Q: What surface does this minibinder cover on its target, a bacterial nucleoside triphosphate pyrophosphatase?

The target: MSLIQRNVVLASGSPYRKRLLEEAGVAFRVVVSHVDEDLHPHDEPHAYVRSLASRKAMAVVPSCPDALVIAADTICTWRGRIINKPADEADARRMIAEACDARLQRVITGVCVVDSRDMTTLSFAECSIVEMRPASAEQIDAYVRSGEPMGKCGALAIESSGSFVARYEGSYANIMGLPVERLLPVLLKLDA

The starting binder: MSEKEKLKKELREALKEVIQGVNEAYIKIYAEALKKGRLTEKEDLEKQVELIFILKEAIREVSR

The predicted pose of the binder on its target:
Amino acid sequence: MSLIQRNVVLASGSPYRKRLLEEAGVAFRVVVSHVDEDLHPHDEPHAYVRSLASRKAMAVVPSCPDALVIAADTICTWRGRIINKPADEADARRMIAEACDARLQRVITGVCVVDSRDMTTLSFAECSIVEMRPASAEQIDAYVRSGEPMGKCGALAIESSGSFVARYEGSYANIMGLPVERLLPVLLKLDA
Amino acid sequence: MSEKEKLKKELREALKEVIQGVNEAYIKIYAEALKKGRLTEKEDLEKQVELIFILKEAIREVSR
């Protein structure tokens, strides 16, 4: 039984986002559309992720005429720069080494909810802070060979990278890609 | 379809376009307010919830 009676669509293929929404007690279906994500952002990181989440949700809306459509976009930043997904293993090694050297990174997720019945839209962003430990080249090589970095911004999956992480501040669910603590109360209010 | 119903449909479609523009404008306003320390992330979400219900009421009124 779902906490939300309205049809819910998750506009994301992320296994982490699927799991987070499932664990929050929400029934949903997945519909993903292609969105051009290779823009070079000059916007403030919170505005950037909200805009991209909005584009992802809007791309799905035509397929879902009576739903609460949820999209999200997650970035990592350190030293004032937005960090993308690694292109290959060499890029992943470089990213992890830079993250550990920078010591602090911010994980920022933008979320957009569109009510496709009337096109009303809500968006927000959530920031968590991750403090990194220094790491040796050997530790970094082992993690990259595990395959865990590929497909993840900043090349680190929080669940598998505990030895690199000293501590974190803020929502763990946000670091995983969907701040369900903020999202679920919103869905409950829109459930009419 | 009557001319009145055709006009209501046209107004609803036009309003959907305006709503998309409002969301885009609000994202820019939010970024400015955060940069200046005028809003927290929690306050922004509370305002977004208030705004969405204001817009839903406006749509309901146009549809009557």

A: Its two helices cover the target strand from M119 to A125, the nearby acidic D115 and D118, and flanking helices bearing R50 and L190. All structures and binding effects here are predicted, not measured. Each variant edits the template, the best binder so far.

Q: What does I27L+I52V do?

A: I27 rests against target A47 and R50, and I52 against target T120, T121, L122 and L190. The pair is predicted to be very harmful. No reliable pose emerges, though valine may underfill the site of I52.

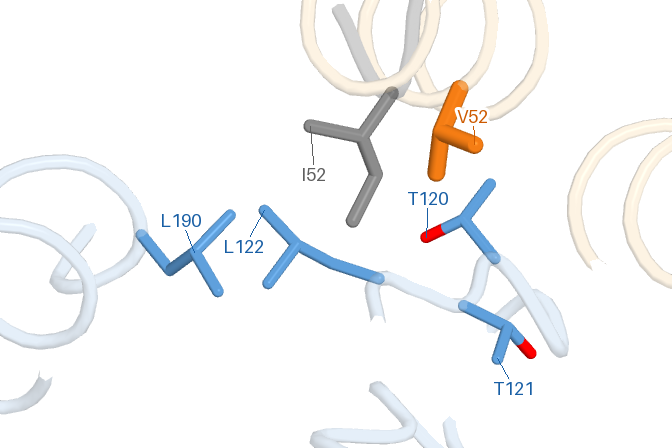
I52V on the template's pose near target T120, T121, L122 and L190, with the old side chain gray, the new orange and target residues blue. Each close-up shows one of several predicted models, with close polar atoms joined by dashes; the text goes by what most predictions agree on, which may be fewer bonds.

Q: And Y30E+D44Q+L45F?

A: Y30 grazes target R50, D44 forms a salt bridge with it, and L45 meets target F124, R182 and V186. This variant greatly underperforms in silico and cannot be placed confidently. Losing the bridge or crowding position 45 could contribute.

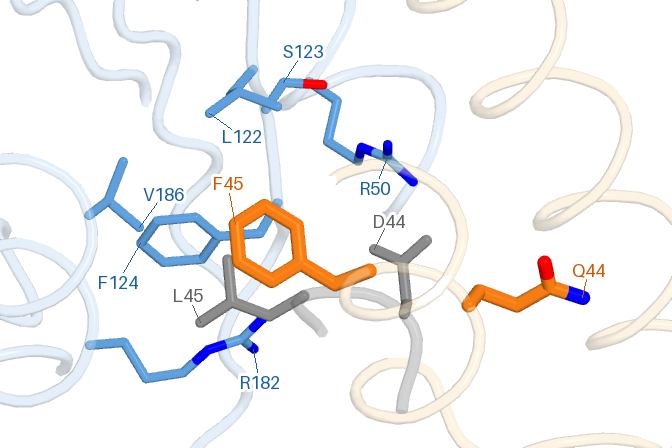
L45F and D44Q with target R50, F124, R182 and V186.

Q: What about Q20M+N23Q+Y30F?

A: Q20 contacts target M58 and M119, N23 hydrogen-bonds to target S54 and touches T121, and Y30 skims target R50. The combination is expected to reduce affinity sharply. Its pose is too uncertain to suggest why.

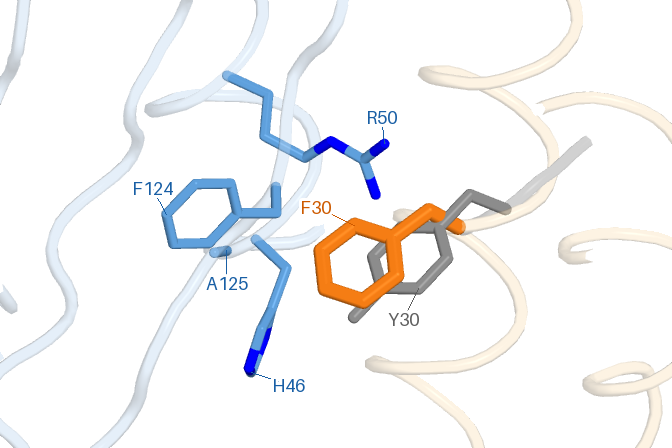
Y30F on the template's pose near target H46 and R50.

Q: How does A31E fare?

A: A31 sits against target A47. The edit is predicted to be helpful and enters the template. E31 only brushes A47, while binder L55 gains contact with target T120 and some packing elsewhere is lost. Glutamate may suit the positive charge of nearby target R50, but the contacts don't establish that.

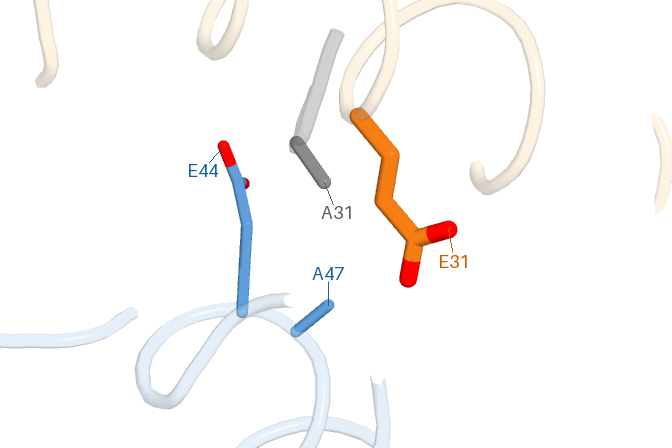
A31E beside target E44 and A47.

Q: And K42W+I52V+K56M?

A: K42 grazes target R182, I52 meets target T120, L122 and L190, and K56 forms salt bridges with target D115 and D118 and a hydrogen bond to T120. The variant underperforms badly in silico, without a dependable pose. Methionine cannot keep those bridges, one plausible cost.

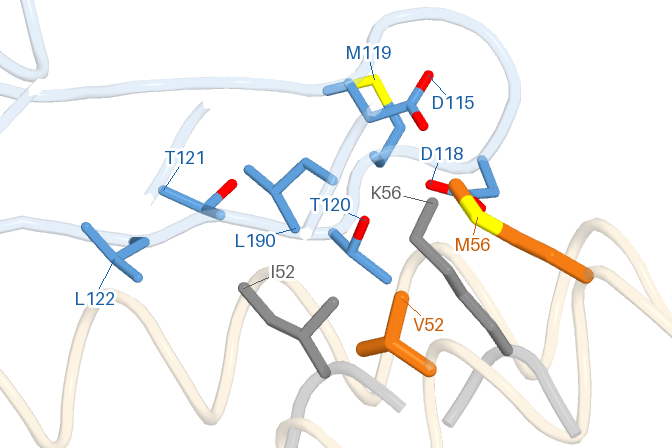
K56M and I52V on the template's pose near target D115, D118, T120 and L122.

Q: What happens with E31Q+K35Y+E41R?

A: E31 brushes target A47, K35 touches target E44, and E41 lies near the like-charged target E126. These edits are predicted to be strongly harmful. Placement is uncertain, but making this region more positive may be unfavorable near the target's arginines.

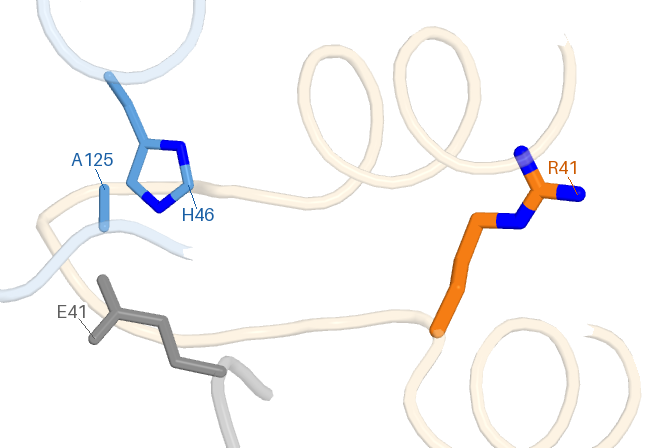
E41R on the template's pose near target H46 and A125.

Q: And R12W+Q20M?

A: R12 has no lasting contact, and Q20 leans on target M119. The pair is expected to enhance affinity and is carried forward. W12 lies against target D118, M20 keeps M119, N23 hydrogen-bonds to the target's backbone at T121 instead of M119, and E41 pairs with target R182. Added nonpolar packing may help, though neither edit is isolated.

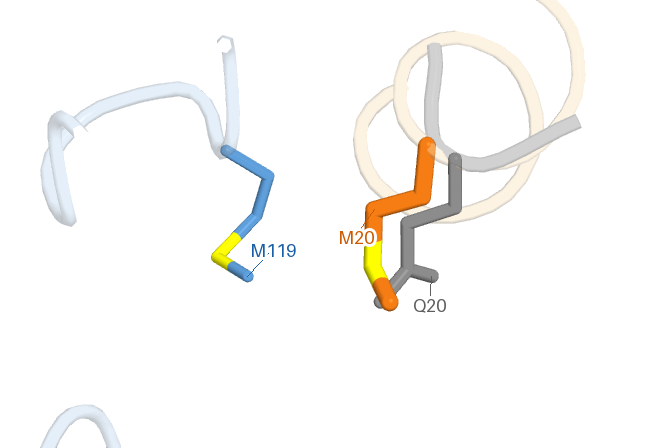
Q20M beside target M119.

Q: What does I52A do?

A: I52 nestles among target T120, T121, L122 and L190. The edit is predicted to be harmful. Alanine scarcely reaches T120 and L122, probably leaving a gap.

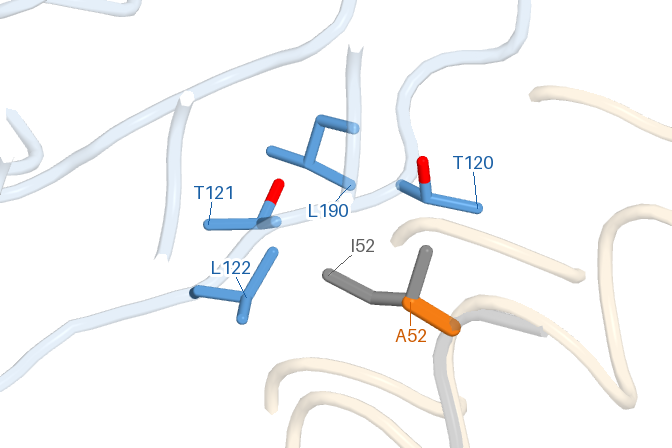
I52A with target T120, T121, L122 and L190.

Q: How about E31R+E41N?

A: E31 contacts target A47, and E41 pairs with target R182 near E126. A large reduction in affinity is expected. There is no trustworthy pose, but removing both acids plausibly spoils the charge match with target R50 and R182.

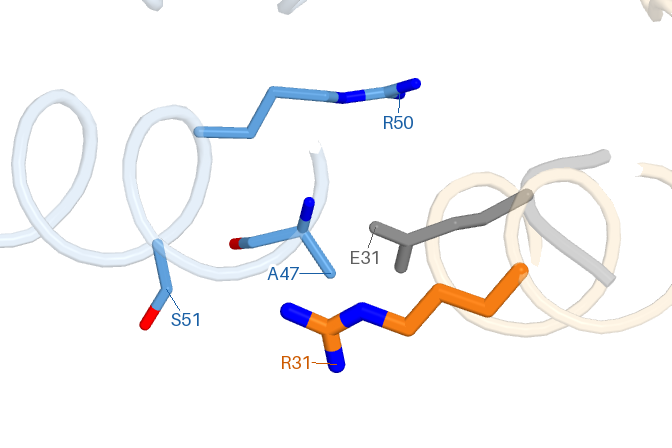
E31R on the template's pose near target A47, R50 and S51.

Q: And I27M?

A: I27 lightly touches target R50, T121, L122 and S123. The variant underperforms in silico. Methionine grazes only R50 and S123, and binder N23 shifts its backbone hydrogen bond from target T121 to M119. A flexible side chain may seat the helix less well.

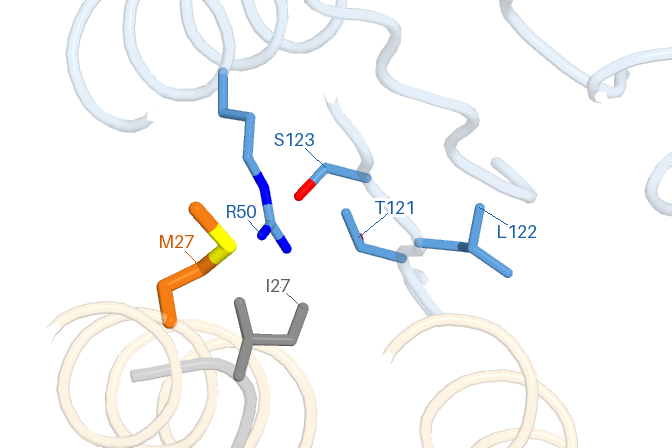
I27M with target R50, T121, L122 and S123.

Q: What of I52V+R64K?

A: I52 fills its site between the target strand and L190, while R64 has no stable partner. The pair is expected to reduce affinity. V52 loses target T121 and L190, and K64 stays unengaged, so the smaller side chain at 52 is the likelier cause.

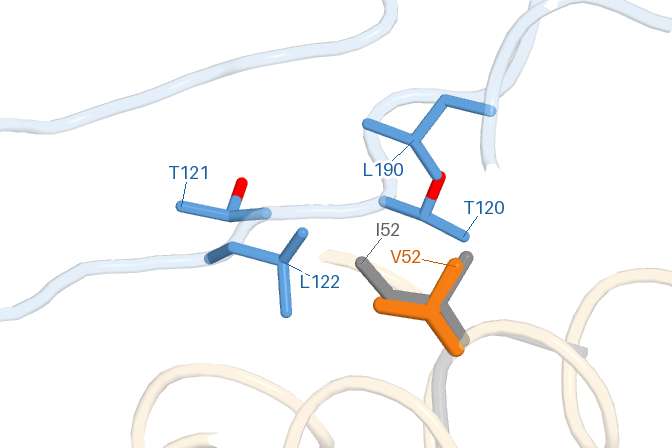
I52V with target T120, T121, L122 and L190.

Q: And K16L+M20I+L55S?

A: K16 lies against target D118 and M119, M20 against M119, and L55 against target T120. This set is predicted to be very harmful. The binder shifts: L16 keeps only M119, I20 moves to target R55 and M58, and S55 disengages. Weaker packing along the strand may let it slide.

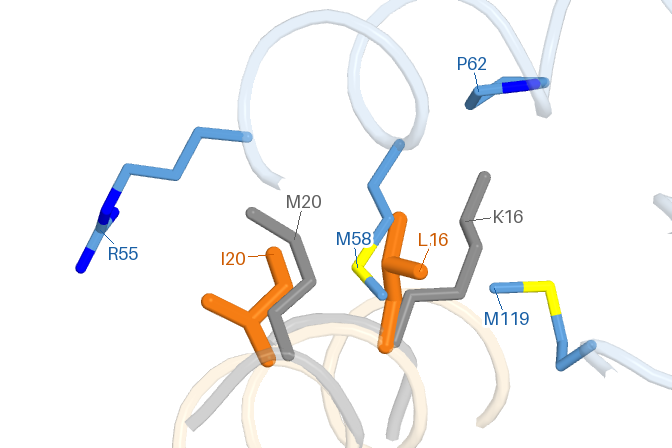
K16L and M20I near target R55, M58 and M119, with the old binder laid onto the new pose.

Q: How does N23Y+E31Q do?

A: N23 touches target T121 and hydrogen-bonds to its backbone, and E31 meets target A47. In silico, the variant underperforms severely. Its pose is unresolved; tyrosine may be too bulky beside the strand, and the lost charge could also matter.

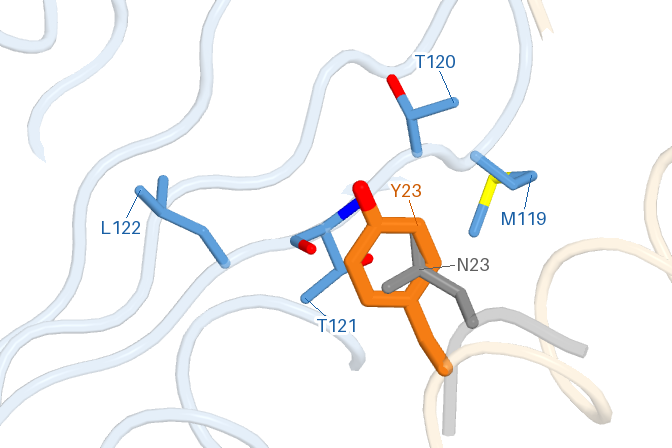
N23Y on the template's pose near target M119 to L122.

Q: And F53V?

A: F53 covers target K189 and L190. The edit is predicted to be harmful. Valine holds neither contact, presumably because it lacks the ring's reach.

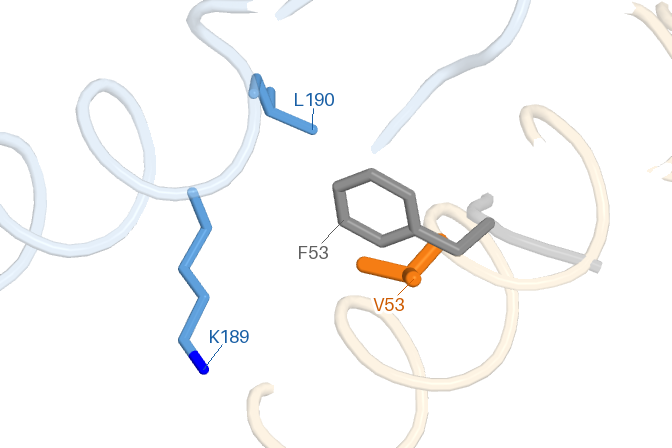
F53V beside target K189 and L190.

Q: What about N23Q+I27L+D44F?

A: N23 bonds to the backbone of target T121, I27 skims the strand and target R50, and D44 forms a salt bridge with R50. This variant outperforms the template in silico and replaces it. Q23 hydrogen-bonds to the backbone of both target M119 and T121, F44 lies against R50, and L27 has no persistent contact. The longer amide may span the strand better, and the ring may offset the lost bridge. No single edit earns the credit, and N23Q and I27L each appear in an earlier losing combination.

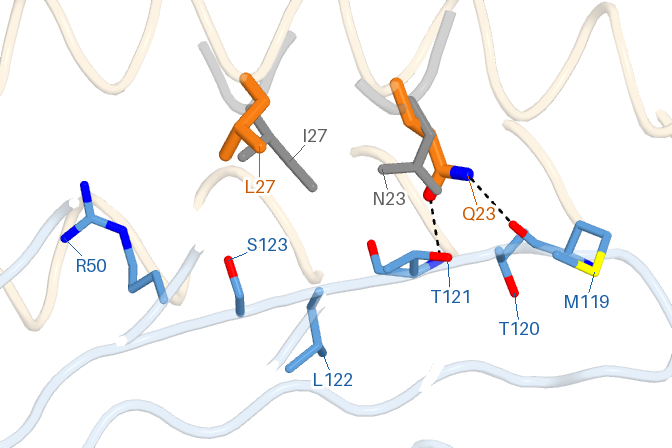
N23Q and I27L with target R50 and M119 to S123.

Q: And I59L?

A: I59 touches target D118. The edit is predicted to be harmless, with no clear gain, so the template stays. Leucine keeps that contact, probably because it is similar in size.

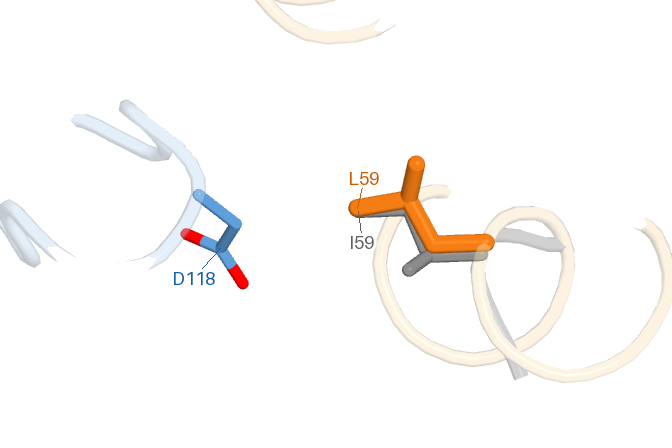
I59L beside target D118.

Q: What does A33Q do?

A: A33 makes no sustained contact with the target. Affinity is expected to stay about the same, and the edit is not kept. Glutamine is equally unengaged, which likely explains it.

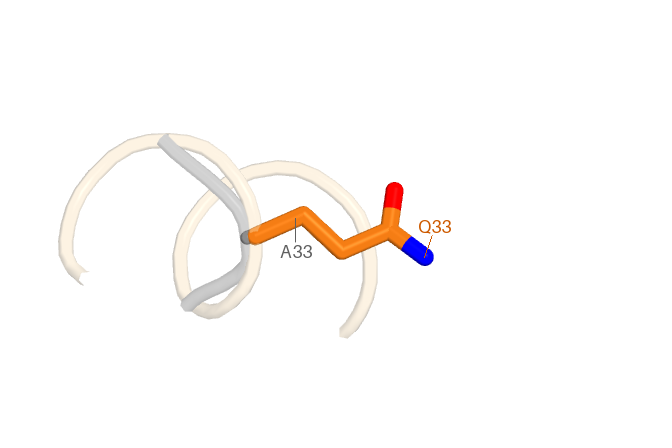
A33Q, with no target residue close enough to draw.

Q: Which design is best overall?

A: The one carrying R12W+Q20M+N23Q+I27L+A31E+D44F: MSEKEKLKKELWEALKEVIMGVQEAYLKIYEEALKKGRLTEKEFLEKQVELIFILKEAIREVSR

It far outperforms the starting binder in silico, with a confidently predicted interface.

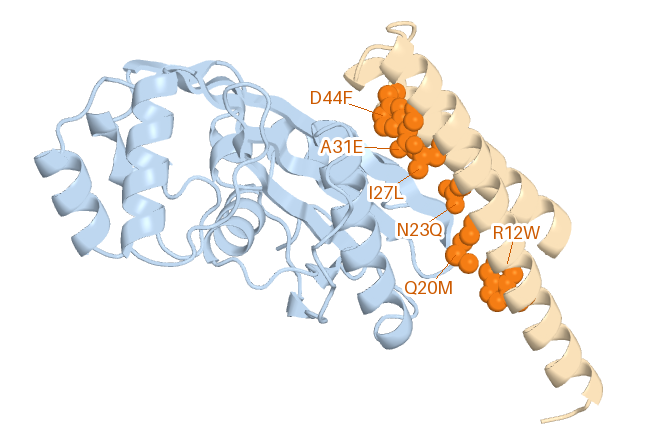
The final complex, target pale blue and binder pale orange, with side chains that differ from the start as orange spheres.

Q: So what does this target want from a binder?

A: The predictions favor nonpolar side chains large enough to cover the target strand and adjacent helix: binder I52 against T120 to L122 and L190, binder F53 over K189 and L190, and binder L45 against F124 and V186. Binder W12, K16, I19 and M20 extend that cover across target D118 to T120.

They also favor polar anchors: amides at binder positions 23 and 48 for the strand's backbone, and lysine at 56 for target D115 and D118. In the final model, target R50 takes salt bridges from binder E31 and E41 and packing from F44.

They argue against shrinking binder positions 52 or 53 and against methionine at 27. Removing the charges at 31, 41 or 56, or placing a bulky ring at 23, also looks unfavorable, although that evidence comes only from combined edits.